User: The target is an anaerobic benzoate catabolism transcriptional regulator from Planctomycetaceae: MNEFAERLRSDRREAGLTVREVAELSGISFSYITKIETGRSGSGVSPEIVTALAKALQRDELEYLYLSGVVPPPLNDLLADGESRSFVRALLASRLKSKGWERLRSALSGSSPTSSGSRTQRKPKSRRKAVA

The starting binder is an antibody Fv: VH: EVKLDETGGGLVQPGRPMKLSCVASGFDISDDRMNWVRQSPEKGLEWVAQIQDEADDYETYYSDSVKGRFTISRDDSKSSVYLQMNNLRAEDMGIYYCTSRLDFVPYWGQGTLVTVSA VL: DVVMTQTPLSLPVSLGDQASISCRSSQSFLNKIGMALFHWYLQKPGQSPKLLIYKVSNRHSGVPDRFSGSGSGTDFTLKISRVEAEDLGVYFCSQETFSGITFGGGTKLEIK

Backbone model:
Amino acid sequence: MNEFAERLRSDRREAGLTVREVAELSGISFSYITKIETGRSGSGVSPEIVTALAKALQRDELEYLYLSGVVPPPLNDLLADGESRSFVRALLASRLKSKGWERLRSALSGSSPTSSGSRTQRKPKSRRKAVA
Amino acid sequence: EVKLDETGGGLVQPGRPMKLSCVASGFDISDDRMNWVRQSPEKGLEWVAQIQDEADDYETYYSDSVKGRFTISRDDSKSSVYLQMNNLRAEDMGIYYCTSRLDFVPYWGQGTLVTVSA
Amino acid sequence: DVVMTQTPLSLPVSLGDQASISCRSSQSFLNKIGMALFHWYLQKPGQSPKLLIYKVSNRHSGVPDRFSGSGSGTDFTLKISRVEAEDLGVYFCSQETFSGITFGGGTKLEIK
């Protein structure tokens, strides 16, 4: 069986749910979920179905998409834009480790204009942001 | 209408066996887990056994008080669940209910009385 | 093993009173999706338990809105805003897991 099928079955059982109950929560048919869990879903599971299952089981959607072998649709959007694509290319070349990832995540959070820091609403000071 | 009908109770001597049956109507039990629950004045409500559906390989679970003596089984083609009770003891006396969990909603039958007496 | 403790064991009331029944579990059984399969039942003499509240706070079909359930973690409460004669009987709580069910010991709601 494939890794996604085993993980889906494991996560469902850990949640204490029958396949019928997952079908009720996800809106996906009982028979199709059974096919997924037994490795009989055919050519793969659509990103929409994988996401619905992750939401129903409150699991990480990106991890489920990875396990199912599906590129998350938002990542496709990153590749469509030249600047985003250049960043992705640099990211893949960097071979970051845990600390590098943590620094990058921190930098992204700090740049958000609607960050949870809205309670303090500090405006960026003296940032050059020399965007032409 | 969802309905669960237990049968097979009665008087039995200690150490003897008895088999209970539960017939479901108004829903398809083949996709559902099924339970036996018993009730006595001394212990109140007590879960006895559970059997899973086919998707979970018909796995069975038992309370410690009955493990090794009782066997739960099912026949989905007859919409039925069974409880084989061996080596019955006085503490097994009570009303036995068949229950289901249909889409998070538990349903109960009317119960069948098991009396264990010399 | 999980123990479900119901309090009080007996709850004498006058008709029209508010009633509150508590159920405490020795450990939490929230499933991995944060759902508590926690239910309340009413049993009248000669009858099987009848479902009142499922999944903590959802009233079963036909249950009057004077019944409400609440709680989380290990502590759960059933409230009856105005007790009527048909509400008298024994109340049970239960909690389901993948492989079993645990019940409270019961609370008898009765007239003073």

Where does it sit?

Expert: On a mostly helical surface that includes R9, R12, R13, R20, E21, L25 and F30, with loop residues G16 to T18 and Q58. Target residues have no prefix, H: and L: mark the heavy and light chains, and numbering is sequential along each. All structures and outcomes here are computed, not measured. Each round is compared with the reference, the best design so far.

User: H:D56, in CDR-H2, forms salt bridges with R9, R12 and R13. What does H:D56Y do?

Expert: It ranks far lower and is discarded. The model finds no reliable pose, probably because a bulky, neutral ring cannot replace a carboxylate among clustered arginines.

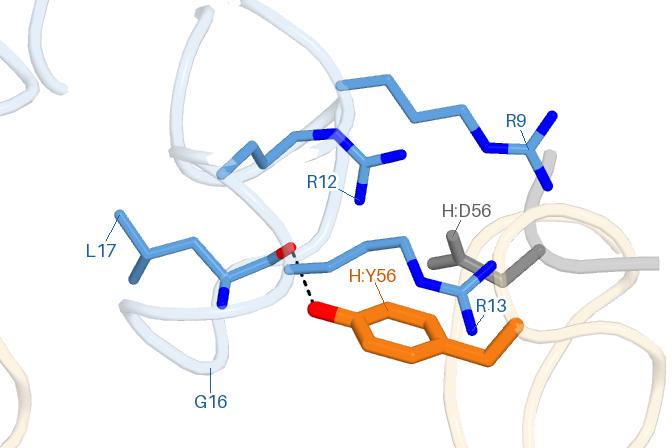
H:D56Y near R9, R12 and R13, with the old side chain gray, the new one orange and target residues blue. Dashes in these pictures mark polar contacts in a single prediction; the description keeps to bonds found in a majority of the models.

User: H:D31, in CDR-H1, lies against R20 and F30. How does H:D31S fare?

Expert: Predicted affinity rises, making this the reference. The pose shifts, and serine keeps both neighbors while adding a hydrogen bond to R20. A small, neutral hydroxyl may suit a spot between an arginine and an aromatic ring.

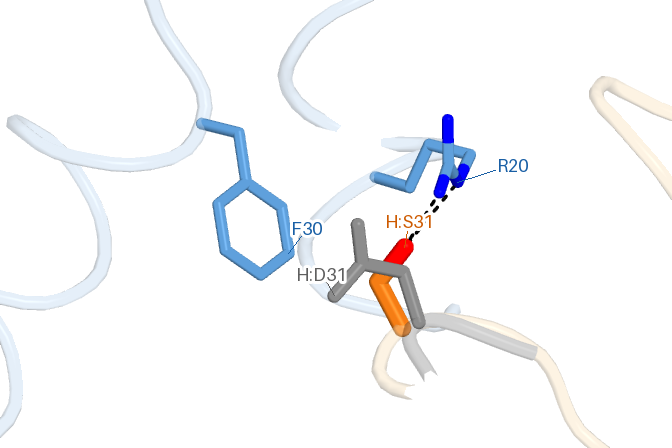
H:D31S with R20 and F30.

User: L:I33, in CDR-L1, touches L57 and Q58, and its backbone hydrogen-bonds to Q58. What about L:I33V?

Expert: The rank holds, so isoleucine stays. In a shifted pose, valine keeps those contacts and reaches L17, while H:S31 loses its bond to R20 and H:D103 gains a salt bridge there. Either branched hydrophobe seems to fit.

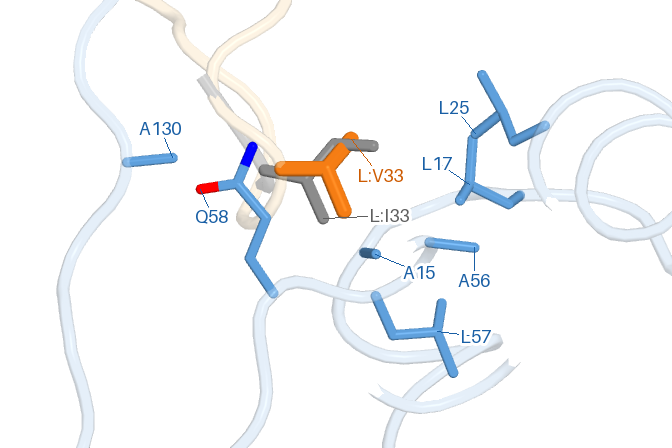
L:I33V beside L17, L57 and Q58.

User: Nearby, L:M35 rests on L25. And L:M35Y?

Expert: It is predicted to be harmless, but no gain, and is not kept. Tyrosine still meets L25 and hydrogen-bonds to the A56 backbone. The pose moves and contacts with R20 are lost, which may cancel any benefit.

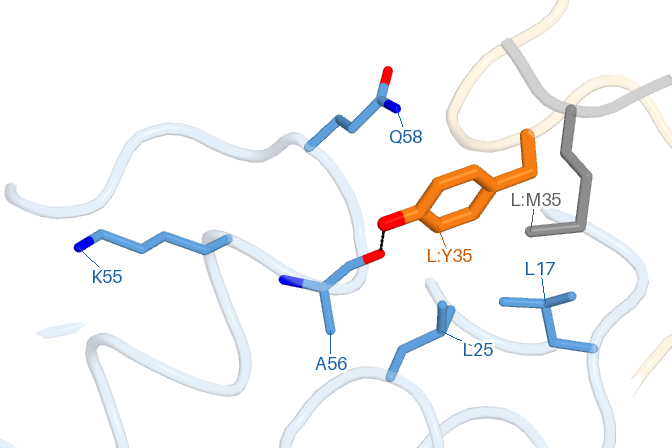
L:M35Y with L25 and A56.

User: In the current reference, H:D56 bridges the same arginines and also packs against R13. What does H:D56Y do here?

Expert: This variant is far less likely to bind, by the model, and is dropped. Again no dependable pose emerges, suggesting that serine at H:31 cannot make up for the lost salt bridges.

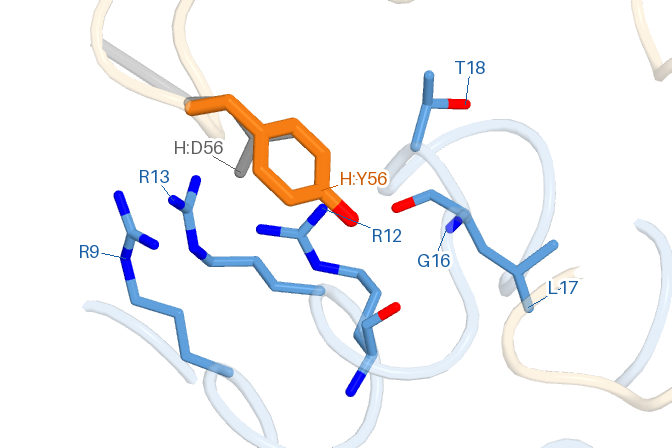
H:D56Y laid onto the earlier design's pose, near R9, R12 and R13.

User: H:D103, in CDR-H3, touches R20 and sits near the like-charged E24. How about H:D103E?

Expert: Predicted affinity is about the same, and aspartate remains. As the pose adjusts, glutamate lies against E24 instead of R20. Lengthening the acid presumably leaves the repulsion unresolved.

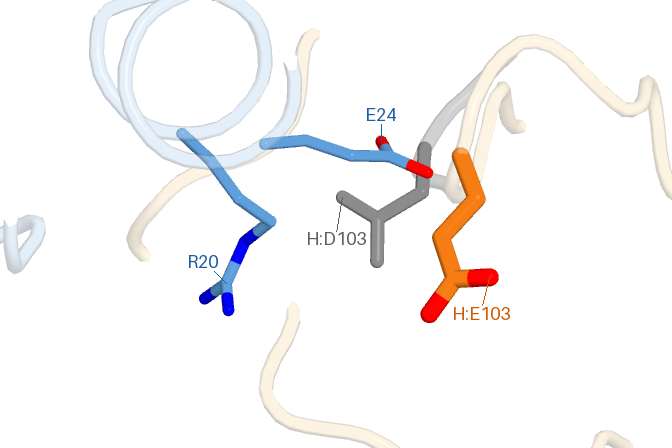
H:D103E with R20 and E24.

User: Its neighbor H:F104 packs against L17, E21 and L25. What happens with H:F104Y?

Expert: The model predicts it to be harmful, so phenylalanine stays. Tyrosine hydrogen-bonds to the E21 backbone but loses L25 in a shifted pose. Nonpolar packing seems worth more here than an added polar bond.

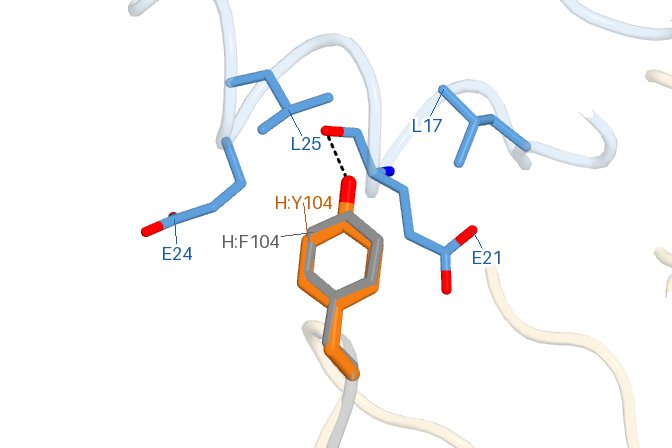
H:F104Y among L17, E21 and L25.

User: H:L102 leans on R20. What does H:L102Y change?

Expert: The ranking barely moves, and the reference stands. Tyrosine leans on R20 too, so the ring apparently offers nothing beyond leucine.

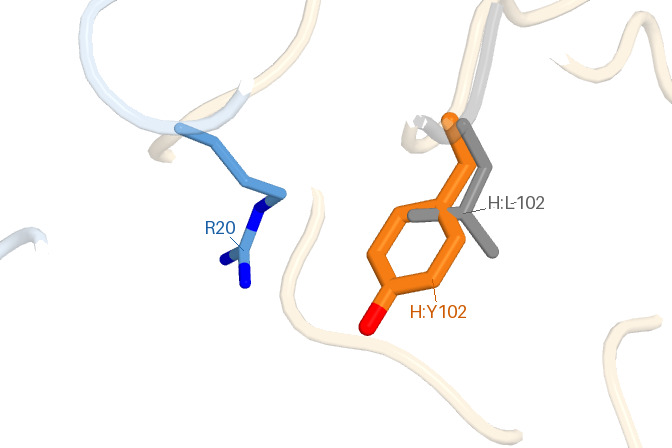
H:L102Y beside R20.

User: H:D32, in CDR-H1, has no lasting contact with the target. And H:D32L?

Expert: It ranks higher and becomes the reference. Leucine only grazes R20, but the pose shifts and H:D103 forms a salt bridge with that arginine. The effect may be indirect, through loop shape or the removal of a charge; leucine's own contacts do not explain it.

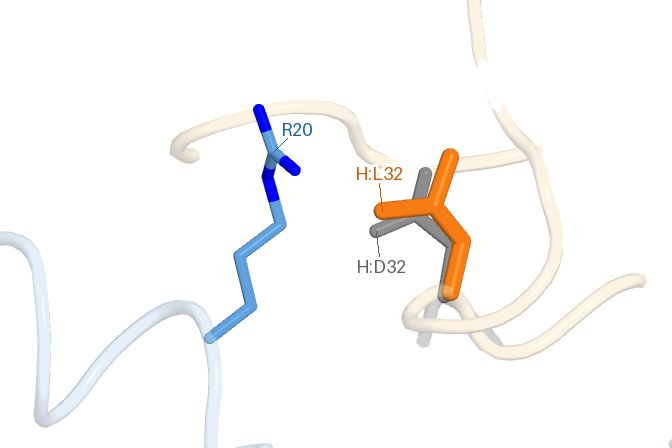
H:D32L near R20.

User: L:M35 now just brushes L25, and L:A36 makes no steady contact. What about L:M35P+L:A36F?

Expert: Predicted affinity is higher, and both mutations are carried forward. Proline stays off the target, phenylalanine packs against L25, L:I33 reaches L17, and L:L37 meets G16 and L17, though the backbone bond to Q58 goes. CDR-L1 may cover the hydrophobic patch better, but neither mutation can be credited alone.

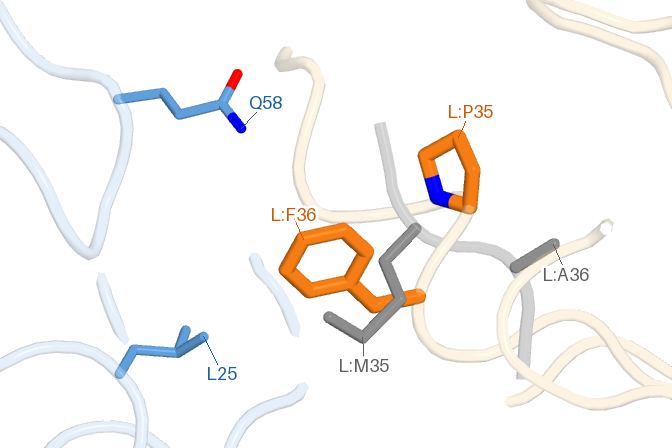
L:M35P+L:A36F with L25 and Q58.

User: H:D53, in CDR-H2, makes only glancing contact with F30. How does H:D53I do?

Expert: Predicted affinity falls sharply, and it is rejected. Isoleucine packs against T18, while H:A55 loses V19 and H:S31 loses its bond to R20. The aspartate may support the loop's shape, or the branched replacement may crowd the interface.

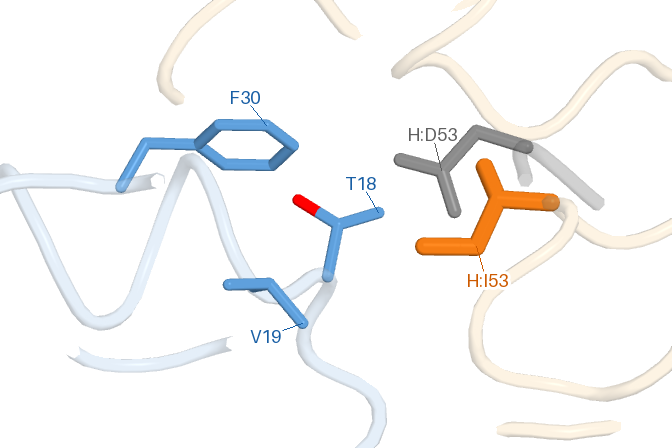
H:D53I near T18, V19 and F30.

User: L:F36 sits against L25. What follows from L:F36V?

Expert: The variant ranks about level, so phenylalanine is retained. Valine has no steady target contact, and neighboring contacts rearrange. The earlier paired gain therefore probably does not hinge on the ring touching L25.

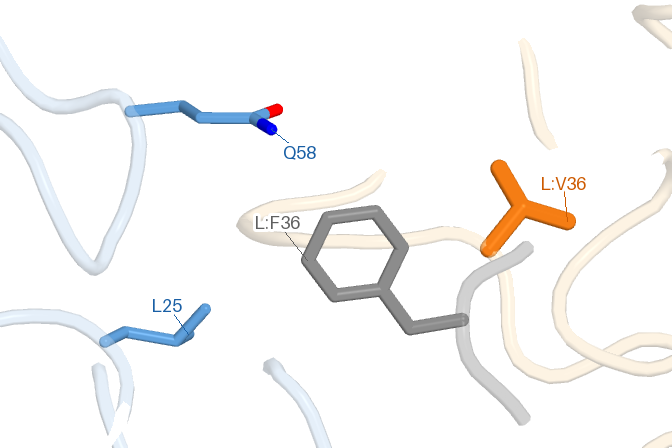
L:F36V with L25 and Q58.

User: L:I33 now touches A15, L17, L57 and Q58. What does L:I33V do in this setting?

Expert: Again predicted affinity hardly changes, and the reference stays. Valine loses L17 but keeps the rest, so isoleucine's extra carbon appears dispensable.

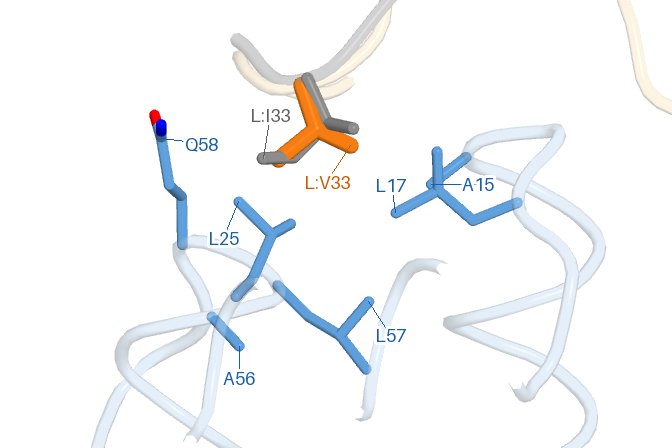
L:I33V among A15, L17, L57 and Q58.

User: L:F98, in CDR-L3, covers R13 and G16. And L:F98A?

Expert: It is predicted to be harmless, though no improvement, and is set aside. Alanine touches E14 instead, while H:R33 picks up G16 and H:D56 packs against R13. The heavy chain may compensate for the missing ring.

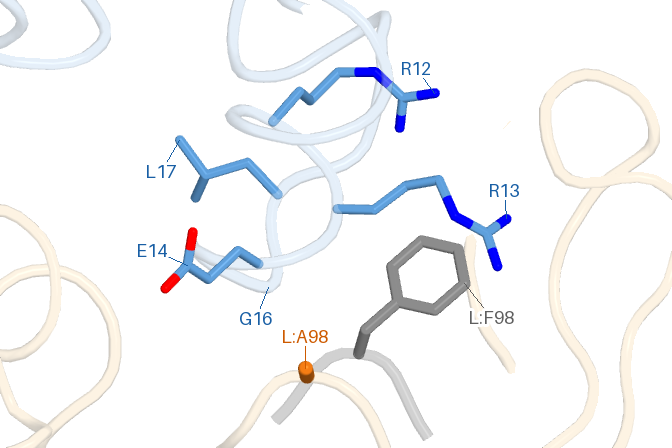
L:F98A near R13, E14 and G16.

User: H:R101, in CDR-H3, hydrogen-bonds to the G16 backbone and forms a salt bridge with E21. What about H:R101K?

Expert: The two rank alike, and arginine stays. Lysine keeps the salt bridge without the backbone bond, suggesting that the charge pairing is sufficient.

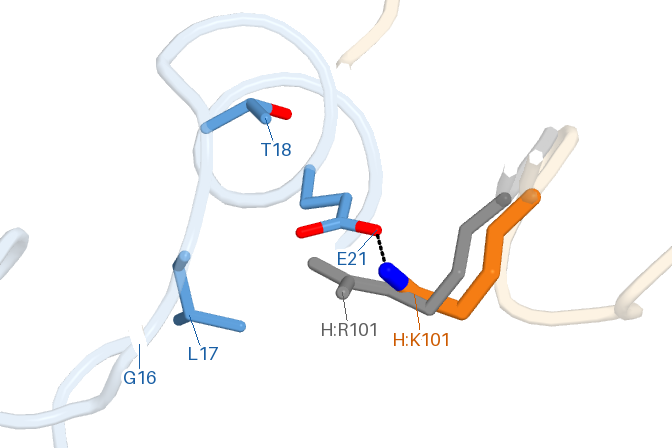
H:R101K with G16 and E21.

User: L:N31, in CDR-L1, lightly touches A15 and R59. How does L:N31R fare?

Expert: It is about as likely to bind, by the model, and is not adopted. Arginine only skims E14, with no salt bridge, and the loop trades contacts as the pose shifts. This position seems peripheral.

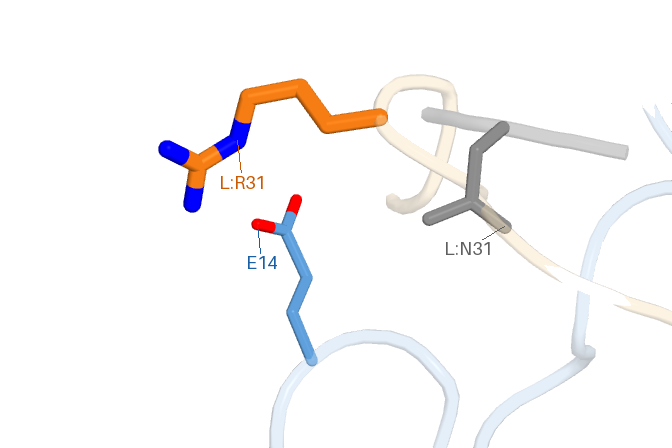
L:N31R near E14, with the old binder laid onto the new pose.

User: Which design is best overall?

Expert: The one carrying H:D31S+H:D32L+L:M35P+L:A36F. It ranks far higher than the start, although confidence in its predicted interface is only moderate. Its sequence is: VH: EVKLDETGGGLVQPGRPMKLSCVASGFDISSLRMNWVRQSPEKGLEWVAQIQDEADDYETYYSDSVKGRFTISRDDSKSSVYLQMNNLRAEDMGIYYCTSRLDFVPYWGQGTLVTVSA VL: DVVMTQTPLSLPVSLGDQASISCRSSQSFLNKIGPFLFHWYLQKPGQSPKLLIYKVSNRHSGVPDRFSGSGSGTDFTLKISRVEAEDLGVYFCSQETFSGITFGGGTKLEIK

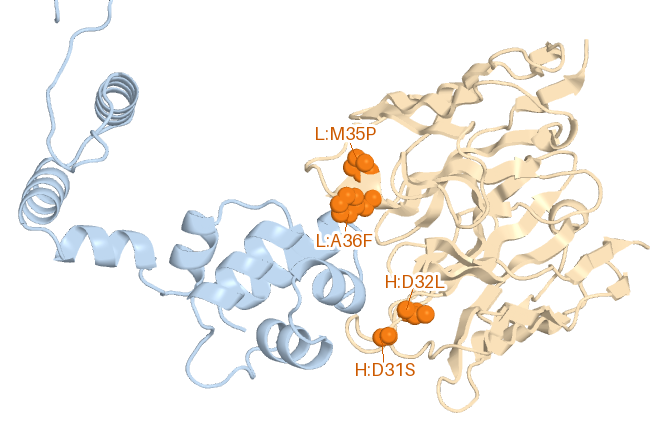
The final complex, with the target pale blue, the binder pale orange and side chains that differ from the start as orange spheres.

User: What does this target want from a binder?

Expert: The predictions favor acids facing R9, R12 and R13, supplied by H:D56, H:D57 and H:E59, though only H:D56 is tested. They favor phenylalanine at H:104 over L17 and L25, serine at H:31 beside R20 and F30, and leucine at H:32. Either arginine or lysine at H:101 pairs with E21, and either isoleucine or valine at L:33 covers L57 and Q58. Proline at L:35 is favored in combination with phenylalanine or valine at L:36.

They disfavor tyrosine at H:56 or H:104, and isoleucine at H:53, even though the aspartate there scarcely meets the target. Added bulk at H:102, H:103 or L:31 brings no predicted gain.